# A nanobody against a Cd(II)/Pb(II)-responsive transcriptional regulator

Target, from Pseudomonadota: MRIGELSRSTGVDIETIRFYEKSGLLPPPARSENGYRDYAHAHLERLAFIRHCRALDMSLADVALLLDSLGTRDPEALVQVDVLVASQLGKVRARLKSMQALEAQLVALQKRCDADHDHHACGILEELVSAAHGEACACHPGATAASPGARPASADHADAAPRSR

Starting nanobody (both chains are numbered sequentially): QVQLVESGGGLVQAGGSLRLSCAASGSISSFYSVGWYRQAPGKQRELVAVIKSDGKRRYADSVEGRSTISSDNAKNTVYLQLSSLKPEDTAVYYCNALRLNRRSAGKFNSYWGQGTQVTVSS

Predicted starting complex, target first:
């Protein structure tokens, strides 16, 4: 198949396919009589695999190490596997920490909205918009007694997006 | 051919610290990774720490919080700082480097040092 068909079939642009070929991640294709690149089904499978690994946030160097590890029976391949596993485990652990931090923030916001439930409209979006602008949360029940000029309400600062998100 | 030479091992009391050095004969910035492994008598070799060429670092759970891997590209040297040492840390420590083979794209070469003994006394 031509490079254009390979690109459409895999969703990888032509410049990226050529870069993978030049860098050795994708083996060079055969050439047709007219000198065009003629890619086989094996190229499509390998490119789809590379794209999948990239979508999982693997670097090209990590993908190269993985591809080499899968193609060898060398006892020293255990070093490559050790480095790969250590690298991916570290990435997964970092993401878990970020998700735990996000969970804690959302729980705190939920508690603020629960404390202000008598005002009917939980202002989670308003609070997120106010935090983006560096202003106080709208989910507190006593805020309206404050001086009007000392703190323009968060709603006055940002015409926040509707709460449709 | 890449040569790796470890140093900084020795006898230390429990709770002490050591800094291991791995000097490379070539530029360490050309490596995919440089790592430290250890092997205690009767045990399999295990990964201790690794630093990748992008600066990212990873540690085995057994040394997490007690170790730091770092590099000095000007000296072509990778360091492993070990602290709060325990008798279980007694082993031969090996430096390993992985480098992409430029002549066989997609292939990696593995290089090992000779090892340095670390002995932690109780």

All structures and binding effects here are computed, and only experiments could confirm them.

## The CDR loops and the target's helices

What does Arg58Pro + Phe108Met do to the starting nanobody? The predicted effect is negative, so the start remains the template, the best design so far. There, Arg58 in CDR2 lies against the target's Ala86, Ser87 and Gly90 and hydrogen-bonds to the Ser87 backbone. Phe108 in CDR3 covers the target's Ala64, Leu65 and Asp68. The variant has no reliable pose, perhaps because proline lacks arginine's reach and methionine lacks a flat ring.

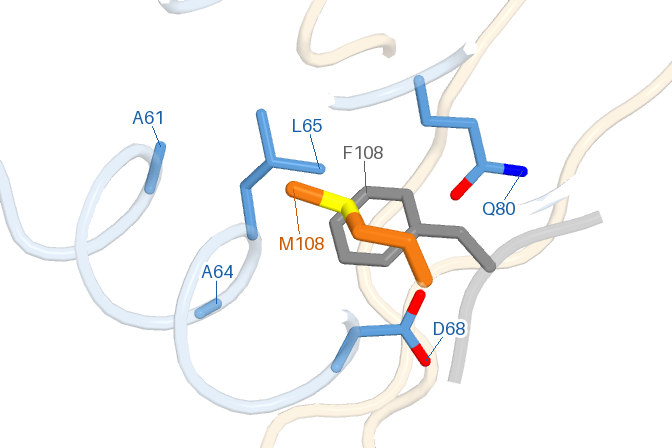
Phe108Met near the target's Ala64, Leu65 and Asp68, with the old side chain gray, the new one orange and target residues blue. Throughout, dashed lines are the polar contacts of just the one model drawn; only those that persist from model to model count as bonds in the text.

How does Ala105Tyr + Phe108Ala fare? Its predicted effect is negative. The template's Ala105, in CDR3, rests on Gly24 in a target loop. The swaps add bulk there and remove the ring that covers the target's Leu65. Either crowding or lost nonpolar contact could explain why no dependable pose emerges.

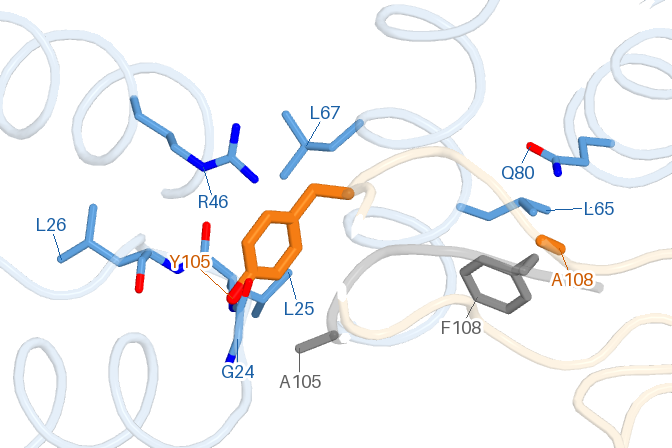
Ala105Tyr + Phe108Ala laid onto the template's pose, near the target's Gly24 and Leu65.

What follows from Tyr32Ala + Arg58Ser + Gly106Ile + Ser110Phe? This variant has a negative predicted effect. Tyr32 in CDR1 normally packs against the target's Ala61 and Leu65 and hydrogen-bonds to its Asp62. Alanine cannot form that bond, and serine is much shorter than Arg58. The larger CDR3 side chains replace residues that only graze the target. With the pose uncertain, no single swap can be blamed.

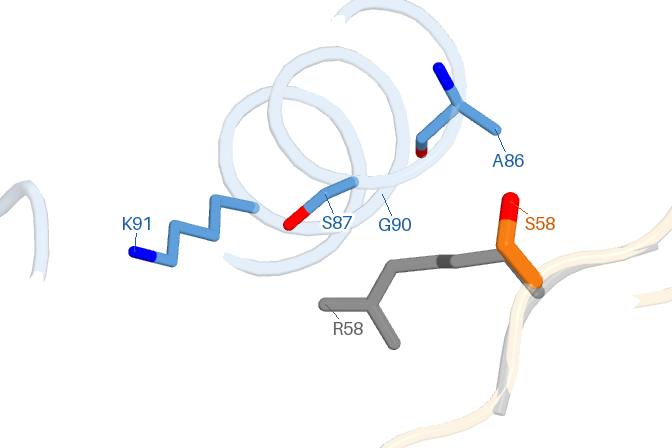
Arg58Ser laid onto the template's pose, beside the target's Ala86, Ser87 and Gly90.

Where does Ser33Glu + Lys52Ile + Leu98Thr + Phe108Ser lead? The predicted effect is negative, with no convincing pose. The template's Lys52, in CDR2, forms a salt bridge with the target's Asp62 and a hydrogen bond with its Ser87, and isoleucine can do neither. Leu98 in CDR3 sits against the target's Leu65, Gln80 and Val83. Making it and Phe108 smaller and more polar probably leaves that surface poorly covered.

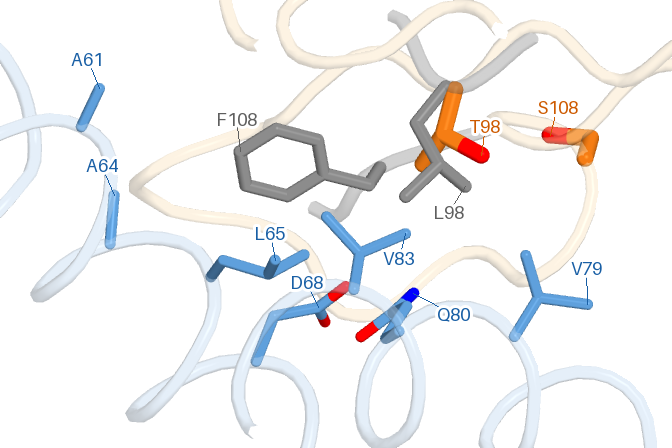
Phe108Ser + Leu98Thr laid onto the template's pose, near the target's Leu65, Gln80 and Val83.

What about Ser33Leu + Arg58Gln + Gly106Asn + Lys107His? Here too the predicted effect is negative. Of these binder residues, only Arg58 has substantial contacts. Ser33 brushes the target's Val83, while Gly106 and Lys107 skim its Asp68. Losing positive charge near that aspartate or stiffening the loop might matter, but the contacts do not settle why the pose becomes unreliable.

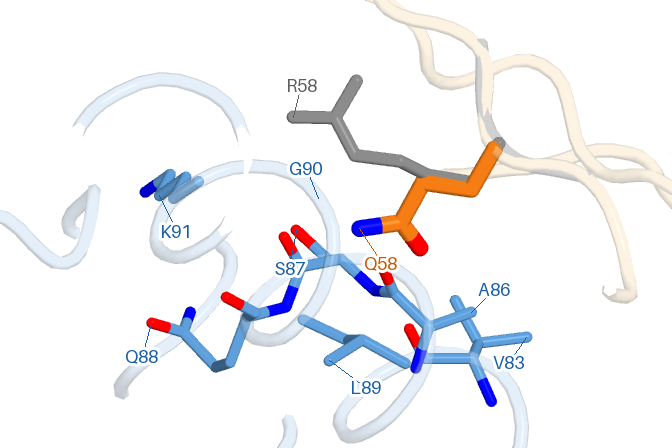
Arg58Gln laid onto the template's pose, beside the target's Ala86, Ser87 and Gly90.

## Around the target's Val79 and Val83

Does Arg58Asn + Asn96Phe change anything? The predicted effect is neutral, and the template stays. Asn58 touches the target's Ala86 and hydrogen-bonds to its backbone, giving up arginine's contacts with Ser87 and Gly90. In CDR3, Asn96 only grazed the target's Val79, whereas Phe96 packs on Val79 and Val83. The binder's framework Tyr37 also gains a hydrogen bond to the target's Asp82. Gains and losses may roughly cancel.

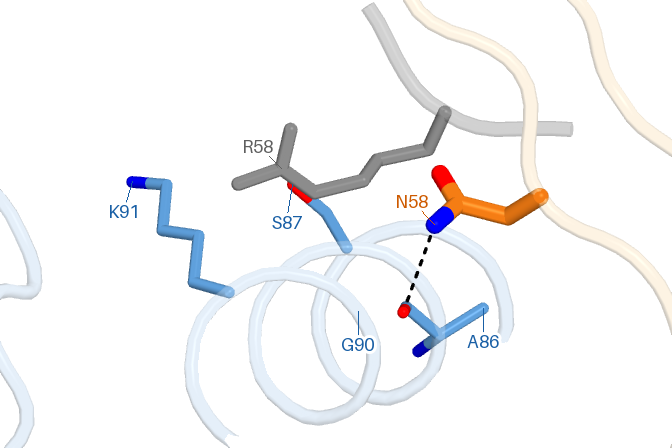
Arg58Asn beside the target's Ala86, Ser87 and Gly90.

What happens with Leu98Tyr + Gly106Ser? A negative effect is predicted, and the binder cannot be placed with confidence. Tyrosine is longer and more rigid than leucine, so it may not fit among the target's Leu65, Gln80 and Val83. Serine also restricts the backbone more than glycine does, which could disturb CDR3.

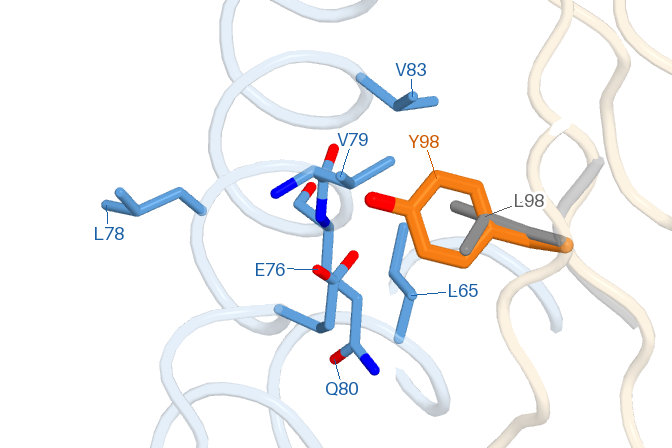
Leu98Tyr laid onto the template's pose, among the target's Leu65, Gln80 and Val83.

And with Leu98Lys + Phe108Asp? The predicted effect is negative. Both swaps put charges where nonpolar side chains cover the target's Leu65, and Asp108 would also lie near the target's like-charged Asp68. Burying a charge without a partner is costly, a plausible reason that no trustworthy pose is found.

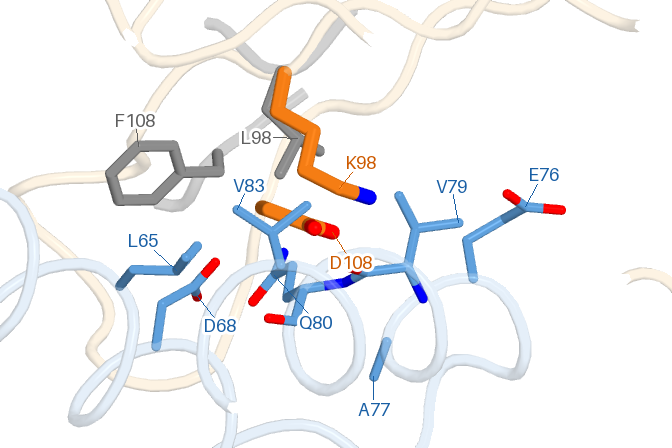
Phe108Asp + Leu98Lys laid onto the template's pose, near the target's Leu65, Asp68 and Val83.

How does CDR1 respond to Tyr32Glu + Ser33Gln? The pair's predicted effect is negative, and its pose is uncertain. Glutamate removes the ring that lies on the target's Ala61 and Leu65, and replaces a hydrogen-bond donor to its Asp62 with a charge that could repel it. Glutamine's role at binder position 33 cannot be separated out.

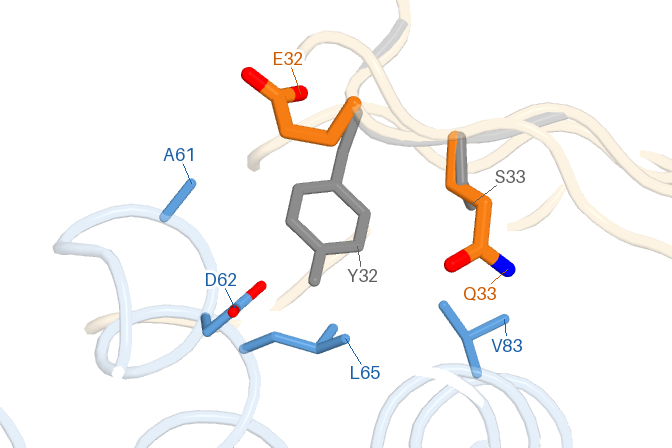
Tyr32Glu + Ser33Gln laid onto the template's pose, near the target's Asp62, Leu65 and Val83.

What comes of Ser33Phe + Asn96Asp? The predicted effect is neutral, so neither swap is kept. The binder adopts a different pose, in which Phe33 packs on the target's Val79 and Val83, while Asp96 has no lasting contact. As with Phe96 earlier, a new ring reaches these valines without improving the design overall.

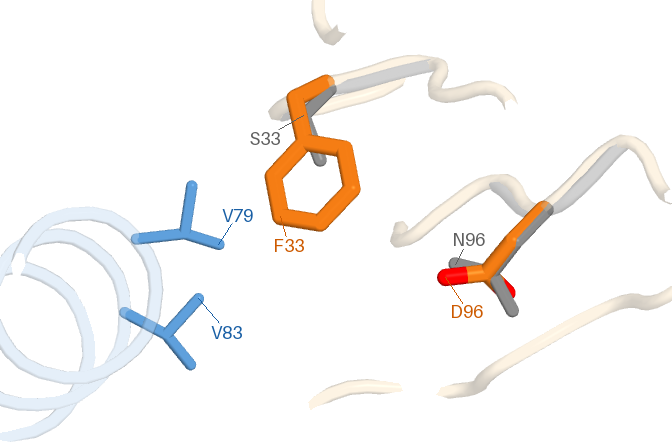
Ser33Phe + Asn96Asp near the target's Val79 and Val83, with the old binder laid onto the new pose.

## The target's Ala86, Ser87 and the loop at Gly24

What does Arg58Tyr + Ala105Pro bring? The predicted effect is positive, and this variant becomes the template. Tyr58 retains arginine's packing on the target's Ala86, Ser87 and Gly90, and hydrogen-bonds to Ser87. A ring with a hydroxyl seems well suited to these small side chains. Pro105 only brushes the target's Ser23 and Gly24, though it may steady CDR3. The credit belongs to the pair.

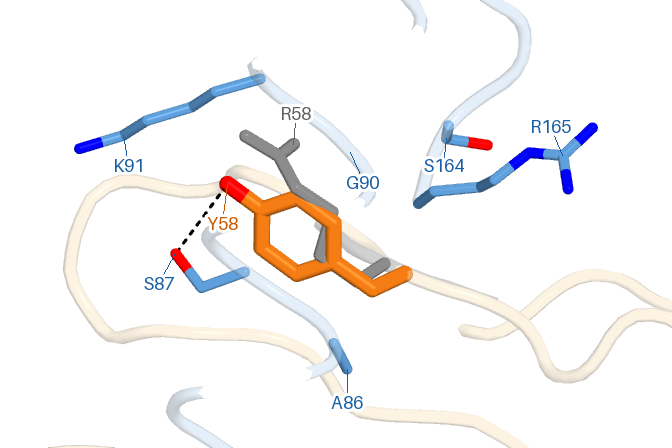
Arg58Tyr beside the target's Ala86, Ser87, Gly90 and Lys91.

How does this template take Lys52Asn + Arg57Tyr + Pro105Ala + Phe108Asn? The predicted effect is strongly negative, with no reliable pose. Asparagine cannot keep Lys52's salt bridge to the target's Asp62, and is a small, polar substitute for Phe108 on the target's Leu65. These losses seem likelier causes than changing the binder's Arg57, which has no steady contact, or restoring its original Ala105.

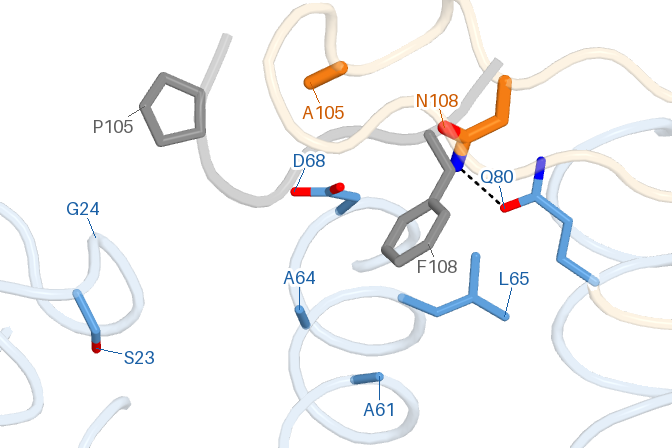
Phe108Asn + Pro105Ala near the target's Ser23, Gly24, Leu65 and Asp68.

What is the result of Tyr32Lys + Leu98Gly + Pro105Glu + Gly106Asp? A large negative effect is predicted. Glycine removes the side chain that now touches the target's Leu65, Val79, Gln80 and Val83. Lysine might pair with the target's Asp62 but lacks tyrosine's ring, and the new acidic residues would sit in a loop passing the target's Asp68. The pose is too uncertain to tell these causes apart.

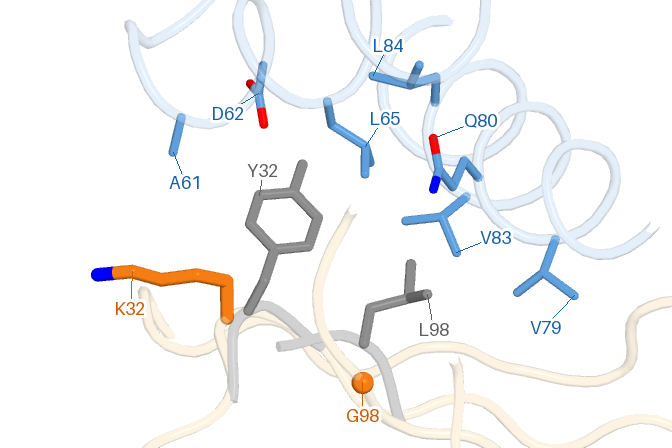
Tyr32Lys + Leu98Gly laid onto the template's pose, near the target's Asp62, Leu65 and Val83.

What does Lys56Phe + Arg103Ala do? Its predicted effect is strongly positive, making it the new template. Lys56 in CDR2 had no steady contact, and in the starting design lay near the target's like-charged Lys91. Phe56 packs on the target's Val83, Ala86 and Ser87. Binder position 103 makes no lasting contact before or after, so the new ring is the likelier cause, though it is not tested alone.

The pose also shifts. The binder's Tyr32 now packs on the target's Asp62, Ser33 hydrogen-bonds to its Gln80, and Tyr37 reaches its Glu76. Framework residues Tyr37 and Leu47 leave the target's Asp82, and Lys52 loses its hydrogen bond to Ser87.

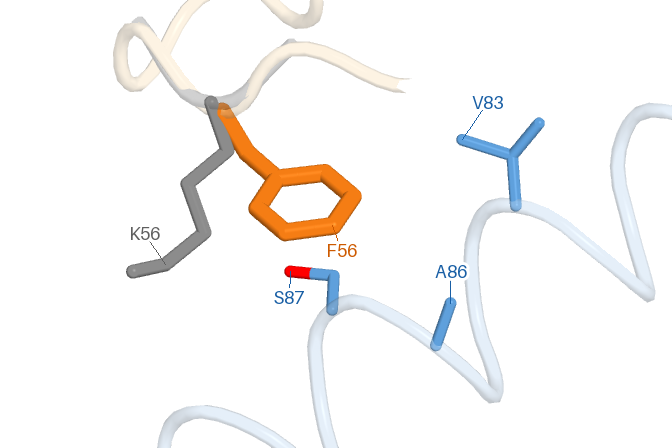
Lys56Phe near the target's Val83, Ala86 and Ser87, with the old binder laid onto the new pose.

## The target's Gln80 and the interface rim

What is the effect of Ser33Thr + Arg57Lys + Asn101Ser + Ser110Arg? It is predicted to be positive, and all four swaps enter the template. Thr33 keeps serine's hydrogen bond to the target's Gln80 and adds packing there, plausibly through its extra methyl group. Arg110 grazes the target's Asp74 and Ala77, while Lys57 and Ser101 have no steady contacts. The binder's Gly106 also gains a backbone-to-backbone hydrogen bond with the target's Ser23. Each swap's share is unknown.

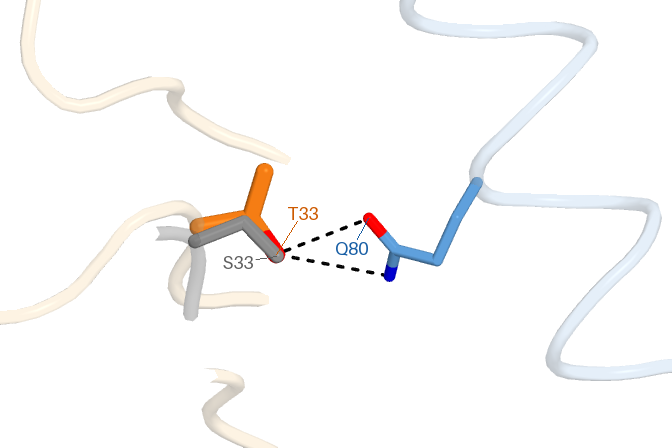
Ser33Thr beside the target's Gln80.

How does Asp54Ser + Phe56Asn + Tyr58His + Pro105Arg compare? The predicted effect is strongly negative, and the template stands. Ser54 loses aspartate's salt bridge to the target's Lys91. Asn56 hydrogen-bonds to the target's Ser87 but gives up the ring's packing, and His58 keeps the target's Val83 while losing Ala86. Arg105 trades contact with the target's Ser23 for packing and a backbone hydrogen bond at its Lys22. The new hydrogen bonds apparently cannot replace the lost packing and charge pair.

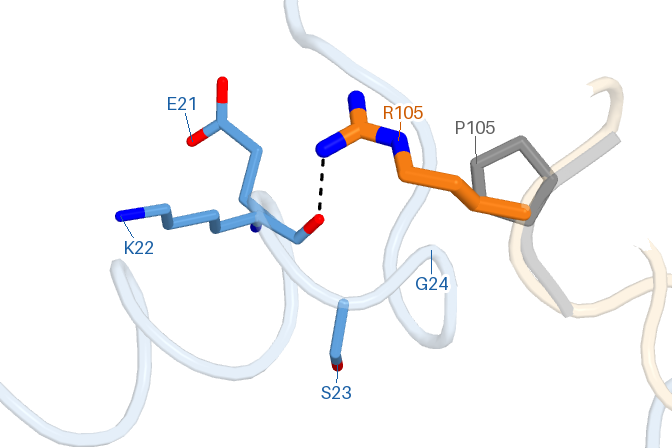
Pro105Arg near the target's Glu21, Lys22, Ser23 and Gly24.

## What the target wants from a binder

The best design carries Ser33Thr + Lys56Phe + Arg57Lys + Arg58Tyr + Asn101Ser + Arg103Ala + Ala105Pro + Ser110Arg. It is predicted to be a large improvement on the start, with a confidently modelled interface.

Its sequence: QVQLVESGGGLVQAGGSLRLSCAASGSISSFYTVGWYRQAPGKQRELVAVIKSDGFKYYADSVEGRSTISSDNAKNTVYLQLSSLKPEDTAVYYCNALRLSRASPGKFNRYWGQGTQVTVSS

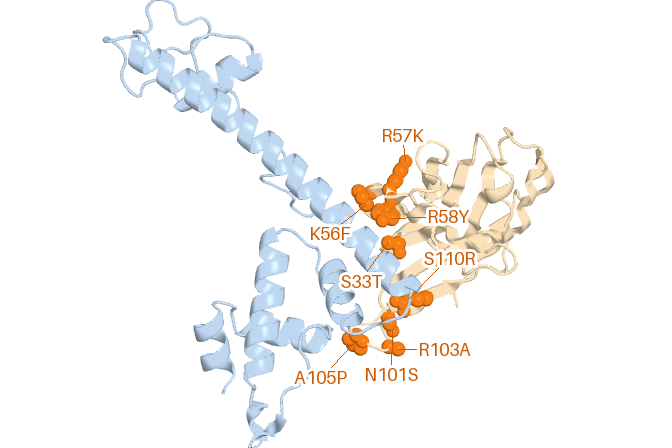
The final complex, with the target pale blue, the binder pale orange and side chains that differ from the start as orange spheres.

The predictions favor aromatic rings on two target patches: the binder's Tyr32 and Phe108 over Ala61, Ala64 and Leu65, and its Phe56 and Tyr58 over Val83, Ala86 and Ser87. The target's Gln80 is met by a medium nonpolar side chain, Leu98, and a small hydrogen-bonding one, Thr33. Framework residues Tyr37, Leu47 and Trp112 cover the target's Glu76 and Val79.

Around this packing, the favored design matches charges: the binder's Lys52 with the target's Asp62, Asp54 with Lys91, and Lys107 with Asp68. Its compact Pro105 and Gly106 lie against the target's Ser23.

The predictions argue against trading these rings for small or charged side chains, breaking the salt bridges, or placing acids near the target's Asp62 and Asp68. Every variant that replaces the binder's Tyr32, Lys52, Leu98, Gly106 or Phe108 fares worse. Since swaps always come in groups, these patterns are firmer than the verdict on any one residue.